The target was a bacterial TlpA family protein disulfide reductase.

Target sequence: MSLWQGFRSSLMAKRLFLLVSFCLACQLMAKPAPQFQGETLDGKRVSLKQSLRPGRSLILCFWASWCTPCLQELKEVSSRLKSDPTLPLDMLAINVDTSETASDVGPTLKLYGFDFPVVMDQKHTIFSKYQGAKSLPFSALISPTGEISKTFSGFDEQMFEEVKKHLTPNT

Starting nanobody, numbered sequentially along the chain: EVQLVESGGGLVQAGGSLGLSCSASGLEIDSSADGWYRQAPGKQREFVARIASYGSTKYADTVKGRFTISRDNAKNTVYLQMNSLKPEDTAVYYCSSFDLELRFYWGQGTLVTVSS

Here is the predicted structure of the unmutated complex.
């Protein structure tokens, strides 16, 4: 009877719709990167939104001037970006020095020849927004559409190879 | 558990020298900001010196040229060499450090007394 086929087809369609909706919801639960506004060391206002360029990922590197493994990571990331300008990846460093050490930030950047953008986060209002950001170094790879693709905790010499796996093609 | 233990405080005559040390346990001083602060009677605690992870040093203007901060990573120890001491250097001297979890630590302090 067509009623039996219609009922089974309708029930099958409802189950398929629920499964498709569940899969879409899982995909849409990709973690949007927390929004922030801050100032660079030289006083320019920046935001996460302004730091994202079309078709390019953004790596946020949380660091302090006294953090040796942070400086190693910043050097690695900066060096890789300079050596391969075709990578669809931009860099933004978030400095978490408090008032006790903030005066060392500028001299440290000069000593290492770092020229990437640095946002000051003395009160840790940015650092505290990122899930898993408990200790330094911490980095978050942000997709061109503003979702967190990957986070990195602690120094890891394999970090940049893992970053490259998550880069999207230019669009 | 992080501990900072100062030693080397004592009585010294004006113009003399004294070396302070701060032994750290539970953190790596080469990965931290290490410093010395002091508190004279009736005054607020003030910055004396700091050594950063890259080895750069900073001093309060009142101690520049007389005090030297250094560190021995193998011993996990921070030092403050104090030369040409003055009566106004009399204070309790505190070791300080930041760890990689952004926690700030103080030692218990060591008394330095500079007599005329």
């Amino acid at each position: 009877m067509s009623l039996w086929q219609g009922f089974r087809s309708s029930l099958m369609a409802k189950r398929l719709f629920l499964l498709v909706s569940f899969c879409l919801a899982c995909q849409l639960m990709a973690k949007p990167a927390p929004q922030f506004q801050g100032e660079t060391l030289d006083g320019k206002r920046v935001s996460l939104k302004q730091s994202l360029r079309p078709g390019r990922s953004l790596i946020l590197c949380f660091w302090a001037s006294w953090c040796t493994p942070c400086l190693q990571e910043l050097k690695e990331v900066s060096s890789r970006l300079k050596s391969d300008p075709t990578l669809p990846l931009d860099m933004l460093a978030i400095n978490v020095d408090t008032s006790e050490t903030a005066s060392d930030v500028g001299p440290t950047l000069k000593l290492y020849g770092f020229d990437f953008p640095v946002v000051m986060d003395q009160k840790h209002t940015i650092f505290s927004k990122y899930q898993g950001a408990k200790s330094l170094p911490f980095s978050a790879l942000i997709s061109p559409t503003g979702e967190i693709s990957k986070t990195f905790s602690g120094f890891d010499e394999q970090m940049f190879e893992e970053v490259k796996k998550h880069l999207t093609p230019n669009t | 558990e992080v501990q900072l233990v100062e030693s080397g405080g004592g009585l010294v005559q004006a113009g003399g020298s004294l070396g302070l040390s701060c032994s750290a346990s539970g953190l790596e001083i080469d990965s931290s900001a290490d410093g010395w602060y002091r508190q004279a009677p009736g005054k607020q605690r003030e910055f004396v010196a700091r050594i950063a992870s890259y080895g750069s040093t900073k001093y309060a203007d009142t101690v520049k040229g007389r005090f030297t901060i250094s560190r021995d990573n193998a011993k996990n120890t921070v030092y403050l060499q104090m030369n040409s001491l003055k009566p106004e250097d009399t204070a309790v001297y505190y070791c300080s450090s930041f760890d990689l979890e952004l926690r700030f630590y103080w030692g218990q302090g060591t008394l330095v007394t500079v007599s005329s």

All structures and binding effects described here came from computation, with nothing measured in a lab.

## Variant 1: S32R/Y54I/E101Y

This variant changed the binder's Ser32 in CDR1, Tyr54 in CDR2 and Glu101 in CDR3. The starting design had no reliable placement on the target, so none had known partners. Due to S32R/Y54I/E101Y, the predicted interaction was undermined. The variant could not be placed reliably either, leaving no contacts to explain the decline, and the starting sequence remained the working design.

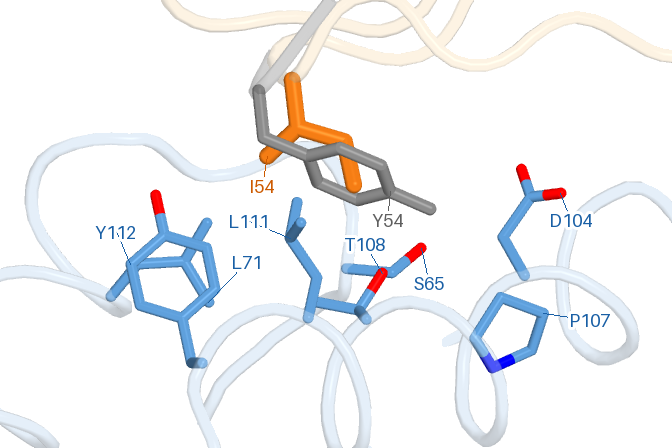
Y54I near target Ser65, Leu71 and Tyr112, with the old side chain in gray, the new one in orange and target residues in blue. In every panel, a dashed line is a polar contact in that particular model; the text counts only contacts that most of the models share.

## Variant 2: F104R

The binder's Phe104, an aromatic residue in CDR3, likewise had no assignable contacts. The call for F104R was that predicted binding went sharply up. The nanobody now took a definite position, with Arg104 forming a salt bridge to target Glu100. Arginine's long, positively charged side chain suits an exposed carboxylate, and this pairing probably helped fix the orientation. F104R entered the working design.

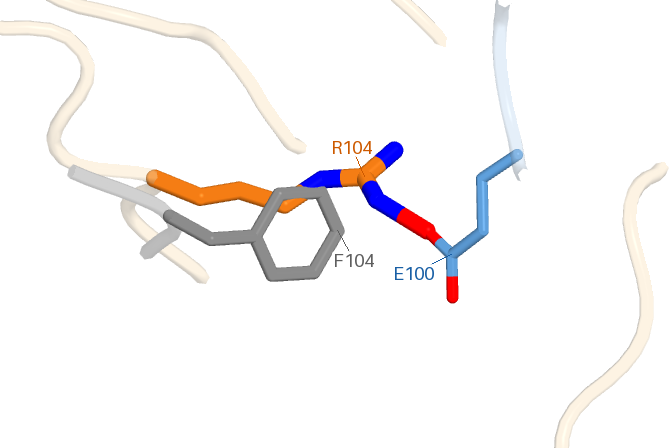
F104R beside target Glu100.

## Variant 3: S53M/F98N/D99Q

In CDR2, binder Ser53 hydrogen-bonded to the target's Trp66 backbone and to Thr68. In CDR3, Phe98 rested against target Trp66 and Thr101, while Asp99 grazed Trp66. The binder bearing S53M/F98N/D99Q was predicted to stick far worse than the working design. It no longer docked convincingly and was dropped. Losing the serine hydroxyl or the aromatic cover on Trp66 could have been responsible, but the three substitutions were not separated.

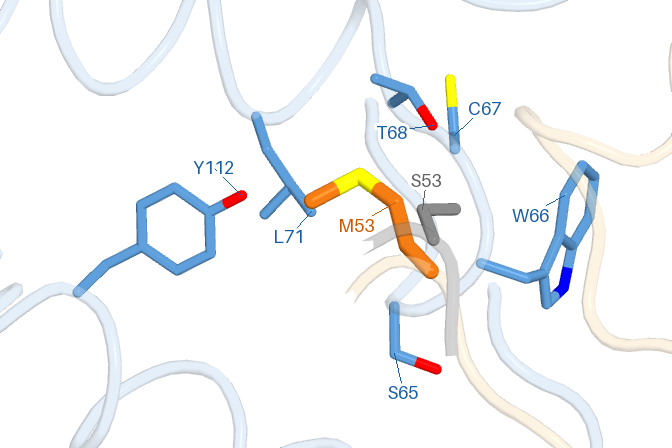
S53M with target Trp66, Cys67 and Thr68.

## Variant 4: A33L

Binder Ala33, in CDR1, lay against target Trp66 and shared a backbone hydrogen bond with it. Compared with the working design, A33L produced tighter predicted binding and was kept.

Leu33 still touched Trp66, though the backbone bond disappeared, as did backbone hydrogen bonds from binder Asp30 and Ser31 to target Thr68. In exchange, the binder's framework Tyr37 hydrogen-bonded to target Glu100, its Arg50 met target Thr101, and its Ala52 reached Trp66. The larger hydrocarbon side chain probably fitted the tryptophan's broad ring better and shifted how the nanobody sat.

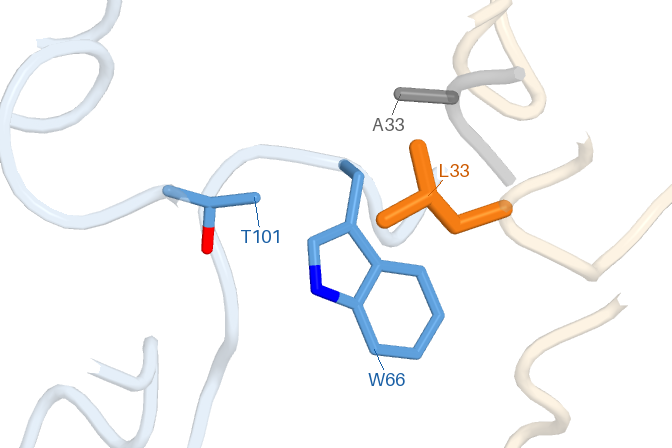
A33L with target Trp66 and Thr101.

## Variant 5: R50T

The binder's Arg50, in CDR2, leaned on target Thr101 and formed a salt bridge with target Asp104. Due to R50T, the modelled interaction was severely undermined. No dependable binding geometry remained, so Arg50 stayed. Threonine is short and uncharged, which suggests that this position needed arginine's reach, its charge or both.

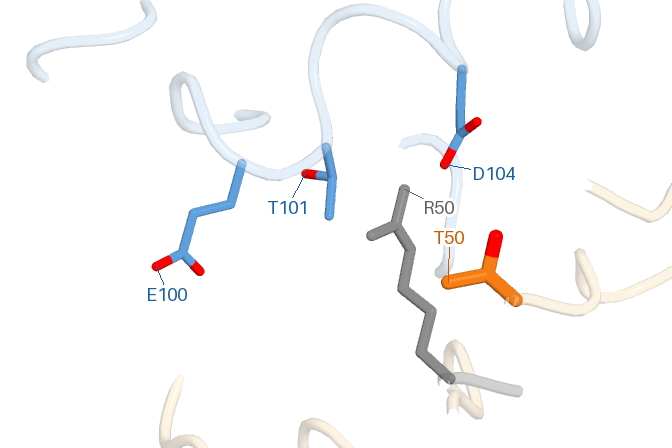
R50T with target Glu100, Thr101 and Asp104.

## Variant 6: D99W/L102S

Both substitutions fell in CDR3. Binder Asp99 only brushed target Trp66, whereas Leu102 nestled among the target's Trp66, Val96, His124, Phe127 and Leu136. Here the prediction for D99W/L102S was that binding fell steeply. The variant had no trustworthy placement and was discarded. A small, polar serine would fill that largely hydrophobic pocket poorly, although the bulky tryptophan at binder position 99 may also have interfered.

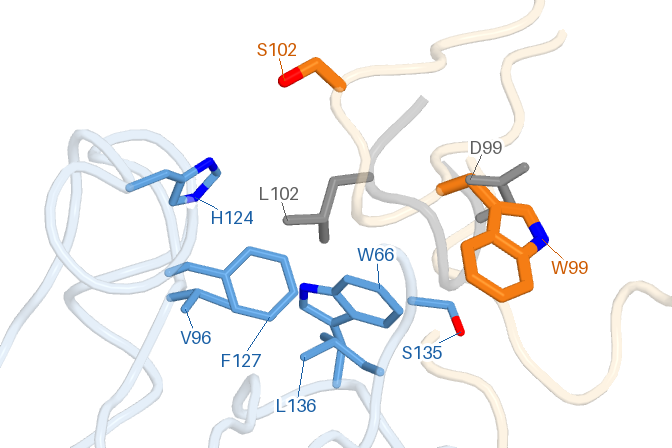
L102S and D99W, laid onto the earlier design's pose, with target Trp66, Val96, Phe127 and Leu136.

## Variant 7: Y54M/L102I

Binder Tyr54 lay against target Trp66 and Leu71, hydrogen-bonded to the target's Ser65 backbone, and used its own backbone to bond with Thr68. Binder Leu102 occupied the hydrophobic pocket. The binder bearing Y54M/L102I was expected to hold the target less well than the working design, and was set aside.

Met54 retained only the contact with Thr68. Ile102 stayed in the pocket but lost Trp66, as did nearby binder Leu100. Reduced coverage of the tryptophan was a plausible cause, though either substitution could have been to blame.

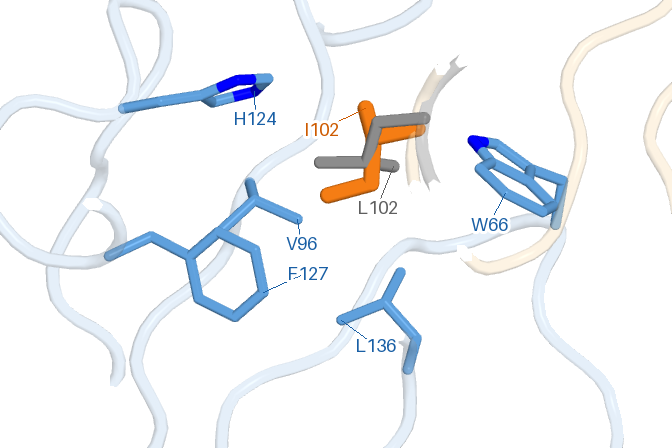
L102I among target Trp66, Val96, His124, Phe127 and Leu136.

## Variant 8: S53P/Y54Q

Binder Ser53 made hydrogen bonds to target Trp66 and Thr68, and its neighbor Tyr54 still spanned target Ser65, Trp66, Thr68 and Leu71. Against the working design, S53P/Y54Q gave tighter computed binding, and both substitutions were carried forward.

Pro53 pressed against Trp66, while Gln54 only skimmed Ser65, Trp66 and Thr68. The hydrogen bonds at both positions were gone, along with one from binder Lys58 to target Ser103, so the contacts did not readily explain the gain. Proline may have stiffened CDR2 in a useful shape, but it was not tried alone.

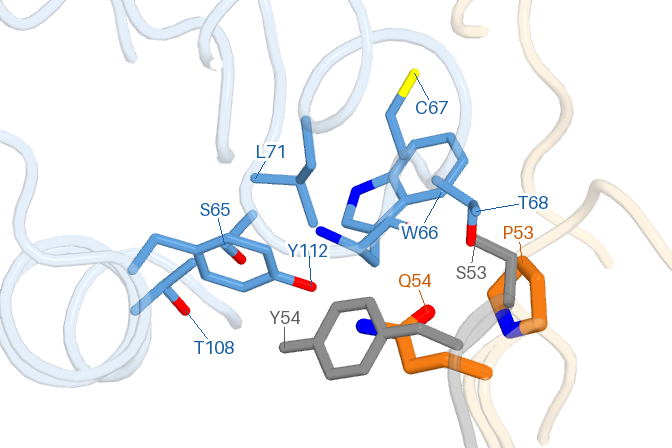
Y54Q and S53P with target Ser65, Trp66, Thr68 and Leu71.

## Variant 9: S32V/E101D/L102T

Binder Ser32 had only a glancing contact with target Trp66. Binder Glu101 rested on target Lys134 and Ser135, and Leu102 sat against target Val96, His124, Phe127 and Leu136. With S32V/E101D/L102T, the predicted interaction was badly weakened. The variant found no clear position and was not kept. As with serine earlier, a smaller polar residue at binder position 102 probably suited the pocket poorly, though the other substitutions may have contributed.

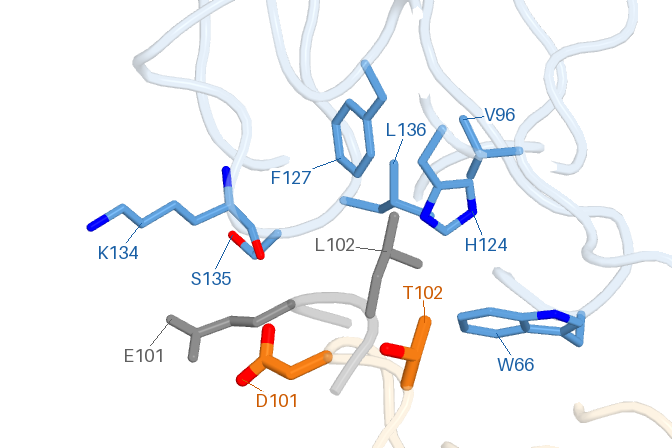
L102T and E101D with target Val96, Phe127, Lys134, Ser135 and Leu136.

## Variant 10: P53L/K58Y

In CDR2, binder Pro53 sat against target Trp66, and Lys58 lightly touched target Ser103. The forecast for P53L/K58Y was that binding went far down. No reliable complex emerged, and the working design stood. Leucine, like methionine earlier, may have been too large for binder position 53, while tyrosine removed a positive charge near target Asp104.

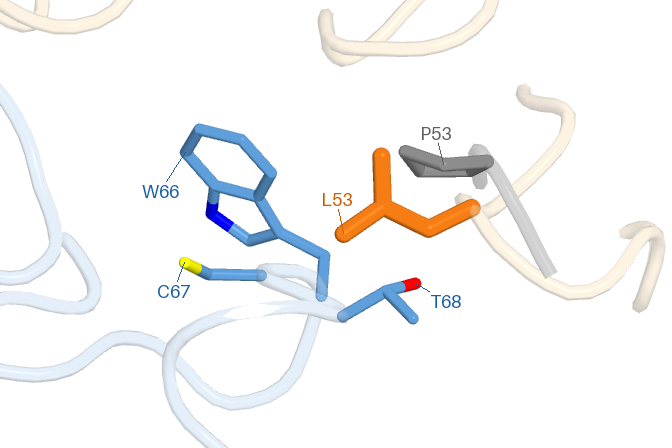
P53L, laid onto the earlier design's pose, with target Trp66, Cys67 and Thr68.

## Variant 11: L33R/F98Q

The binder's Leu33 and Phe98 both presented nonpolar surfaces to target Trp66. The binder bearing L33R/F98Q was predicted to stick much worse than the working design, and was rejected.

Yet both new residues still touched Trp66. Arg33 also reached target Thr101 and formed a salt bridge with target Glu100, and binder Lys58 paired with target Asp104. These added contacts did not account for the loss. One possibility was that burying polar groups against the tryptophan cost more than the salt bridges repaid.

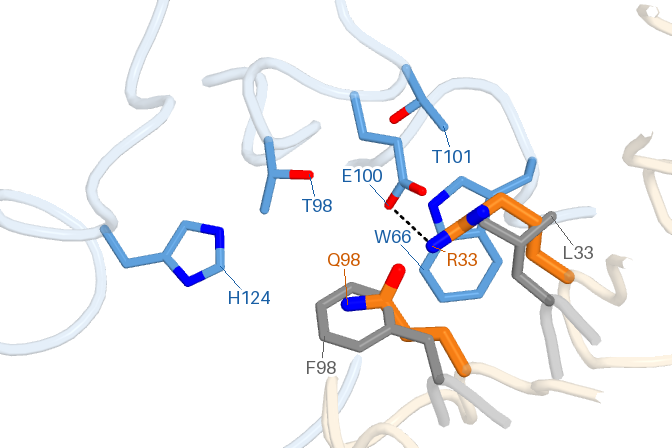
L33R and F98Q with target Trp66, Glu100 and Thr101.

## Variant 12: S31I/L33M

In CDR1, binder Ser31 just reached target Trp66, while Leu33 lay firmly against it. Relative to the working design, S31I/L33M produced looser predicted binding, so neither substitution was retained.

Ile31 grazed the target from Trp66 through Pro69, and Met33 kept the tryptophan contact. Binder Leu100 lost Trp66 and met target Pro69, while binder Asp30 and Lys58 regained hydrogen bonds. These mixed changes offered no clear explanation, though flexible methionine may have fitted less snugly than leucine.

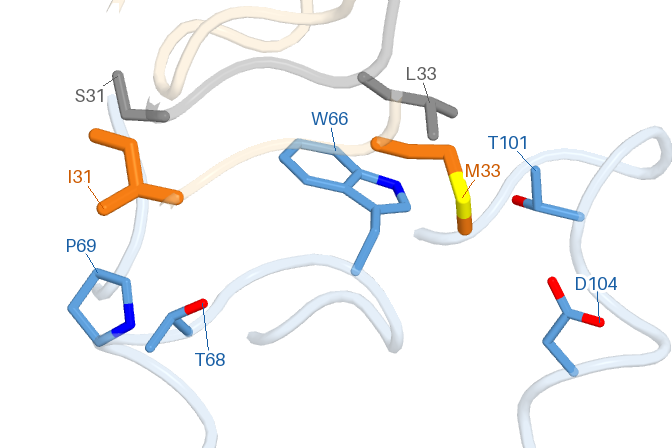
L33M and S31I with target Trp66, Thr68 and Pro69.

## Variant 13: A52T/S56R

In CDR2, binder Ala52 made only slight contact with target Trp66, and Ser56 had no consistent partner. Due to A52T/S56R, the computed interaction was reinforced, and both joined the working design.

Thr52 now lay against Trp66, and Arg56 just reached target Asp104 and Thr108. Binder Gln54 gained hydrogen bonds to the Trp66 backbone and Thr68, and Leu33 met target Thr101. Fuller packing and a positive charge near the aspartate could each have helped.

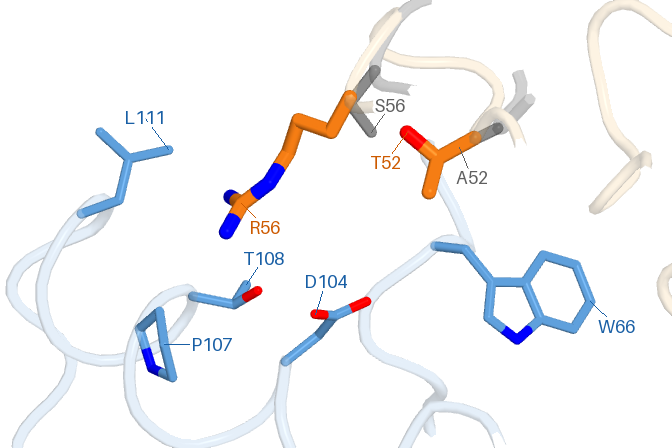
S56R and A52T with target Trp66, Asp104 and Thr108.

## Variant 14: E28D

Binder Glu28, in CDR1, made no lasting contact with the target. The call for E28D was that predicted binding stayed essentially flat. Asp28 found no partner either, so shortening an acidic side chain away from the interface apparently mattered little. The working design kept Glu28.

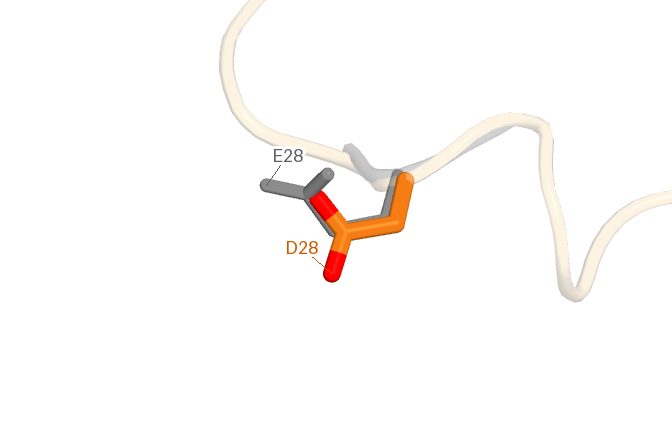
E28D, with no target residue close enough to be drawn.

## Variant 15: E28D/S32N/F98L

Binder Glu28 was still without a partner, Ser32 skimmed target Trp66, and Phe98 lay against that same ring. The binder bearing E28D/S32N/F98L was predicted to stick better than the working design, and all three substitutions were adopted.

Asp28 remained uninvolved, Asn32 grazed Trp66, and Leu98 preserved the nonpolar contact. Binder Tyr37 settled against target Glu100 and Lys58 formed a salt bridge with target Asp104, although a few packing contacts elsewhere were lost. Since E28D alone had made little difference, the gain probably came from S32N, F98L or both.

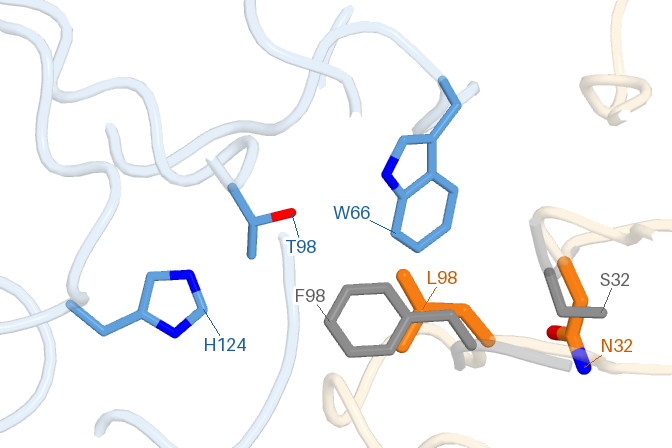
F98L and S32N with target Trp66, Thr98 and His124.

## What this target wants

The best design overall was variant 15, carrying E28D/S32N/A33L/A52T/S53P/Y54Q/S56R/F98L/F104R. It had a confidently modelled interface and far better predicted binding than the start.

Final sequence: EVQLVESGGGLVQAGGSLGLSCSASGLDIDSNLDGWYRQAPGKQREFVARITPQGRTKYADTVKGRFTISRDNAKNTVYLQMNSLKPEDTAVYYCSSLDLELRRYWGQGTLVTVSS

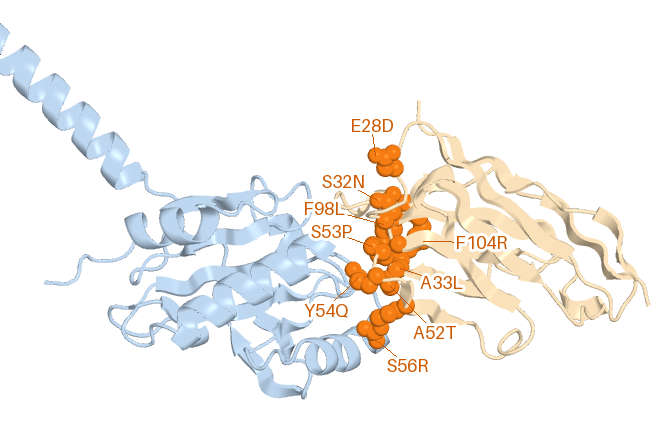
The final complex, with the target in pale blue, the binder in pale orange and side chains that differ from the start as orange spheres.

The predictions favored surrounding target Trp66 with modestly sized, mostly nonpolar side chains: the binder's Leu33, Thr52, Pro53, Leu98, Leu100 and Leu102. Leu102 also reached target Phe127 and Leu136, while Leu100 touched target Cys67 and Pro69 and shared a backbone hydrogen bond with Leu136.

Around this core, they favored positive charges facing the target's acids, with binder Arg104 at Glu100 and binder Arg50 and Lys58 at Asp104. Hydrogen bonds completed the rim, from binder Tyr37 to target Glu100, Gln54 to Thr68 and the Trp66 backbone, Arg56 to Thr108, and Lys58 to Ser103.

The clearest thing to avoid was replacing binder Arg50 with a short, neutral residue. Judging from combined substitutions only, the predictions also disfavored polar residues at binder positions 33, 98 and 102, bulky ones at 53, and even isoleucine at 102. Extra salt bridges did not rescue the variant that gave up nonpolar cover on target Trp66.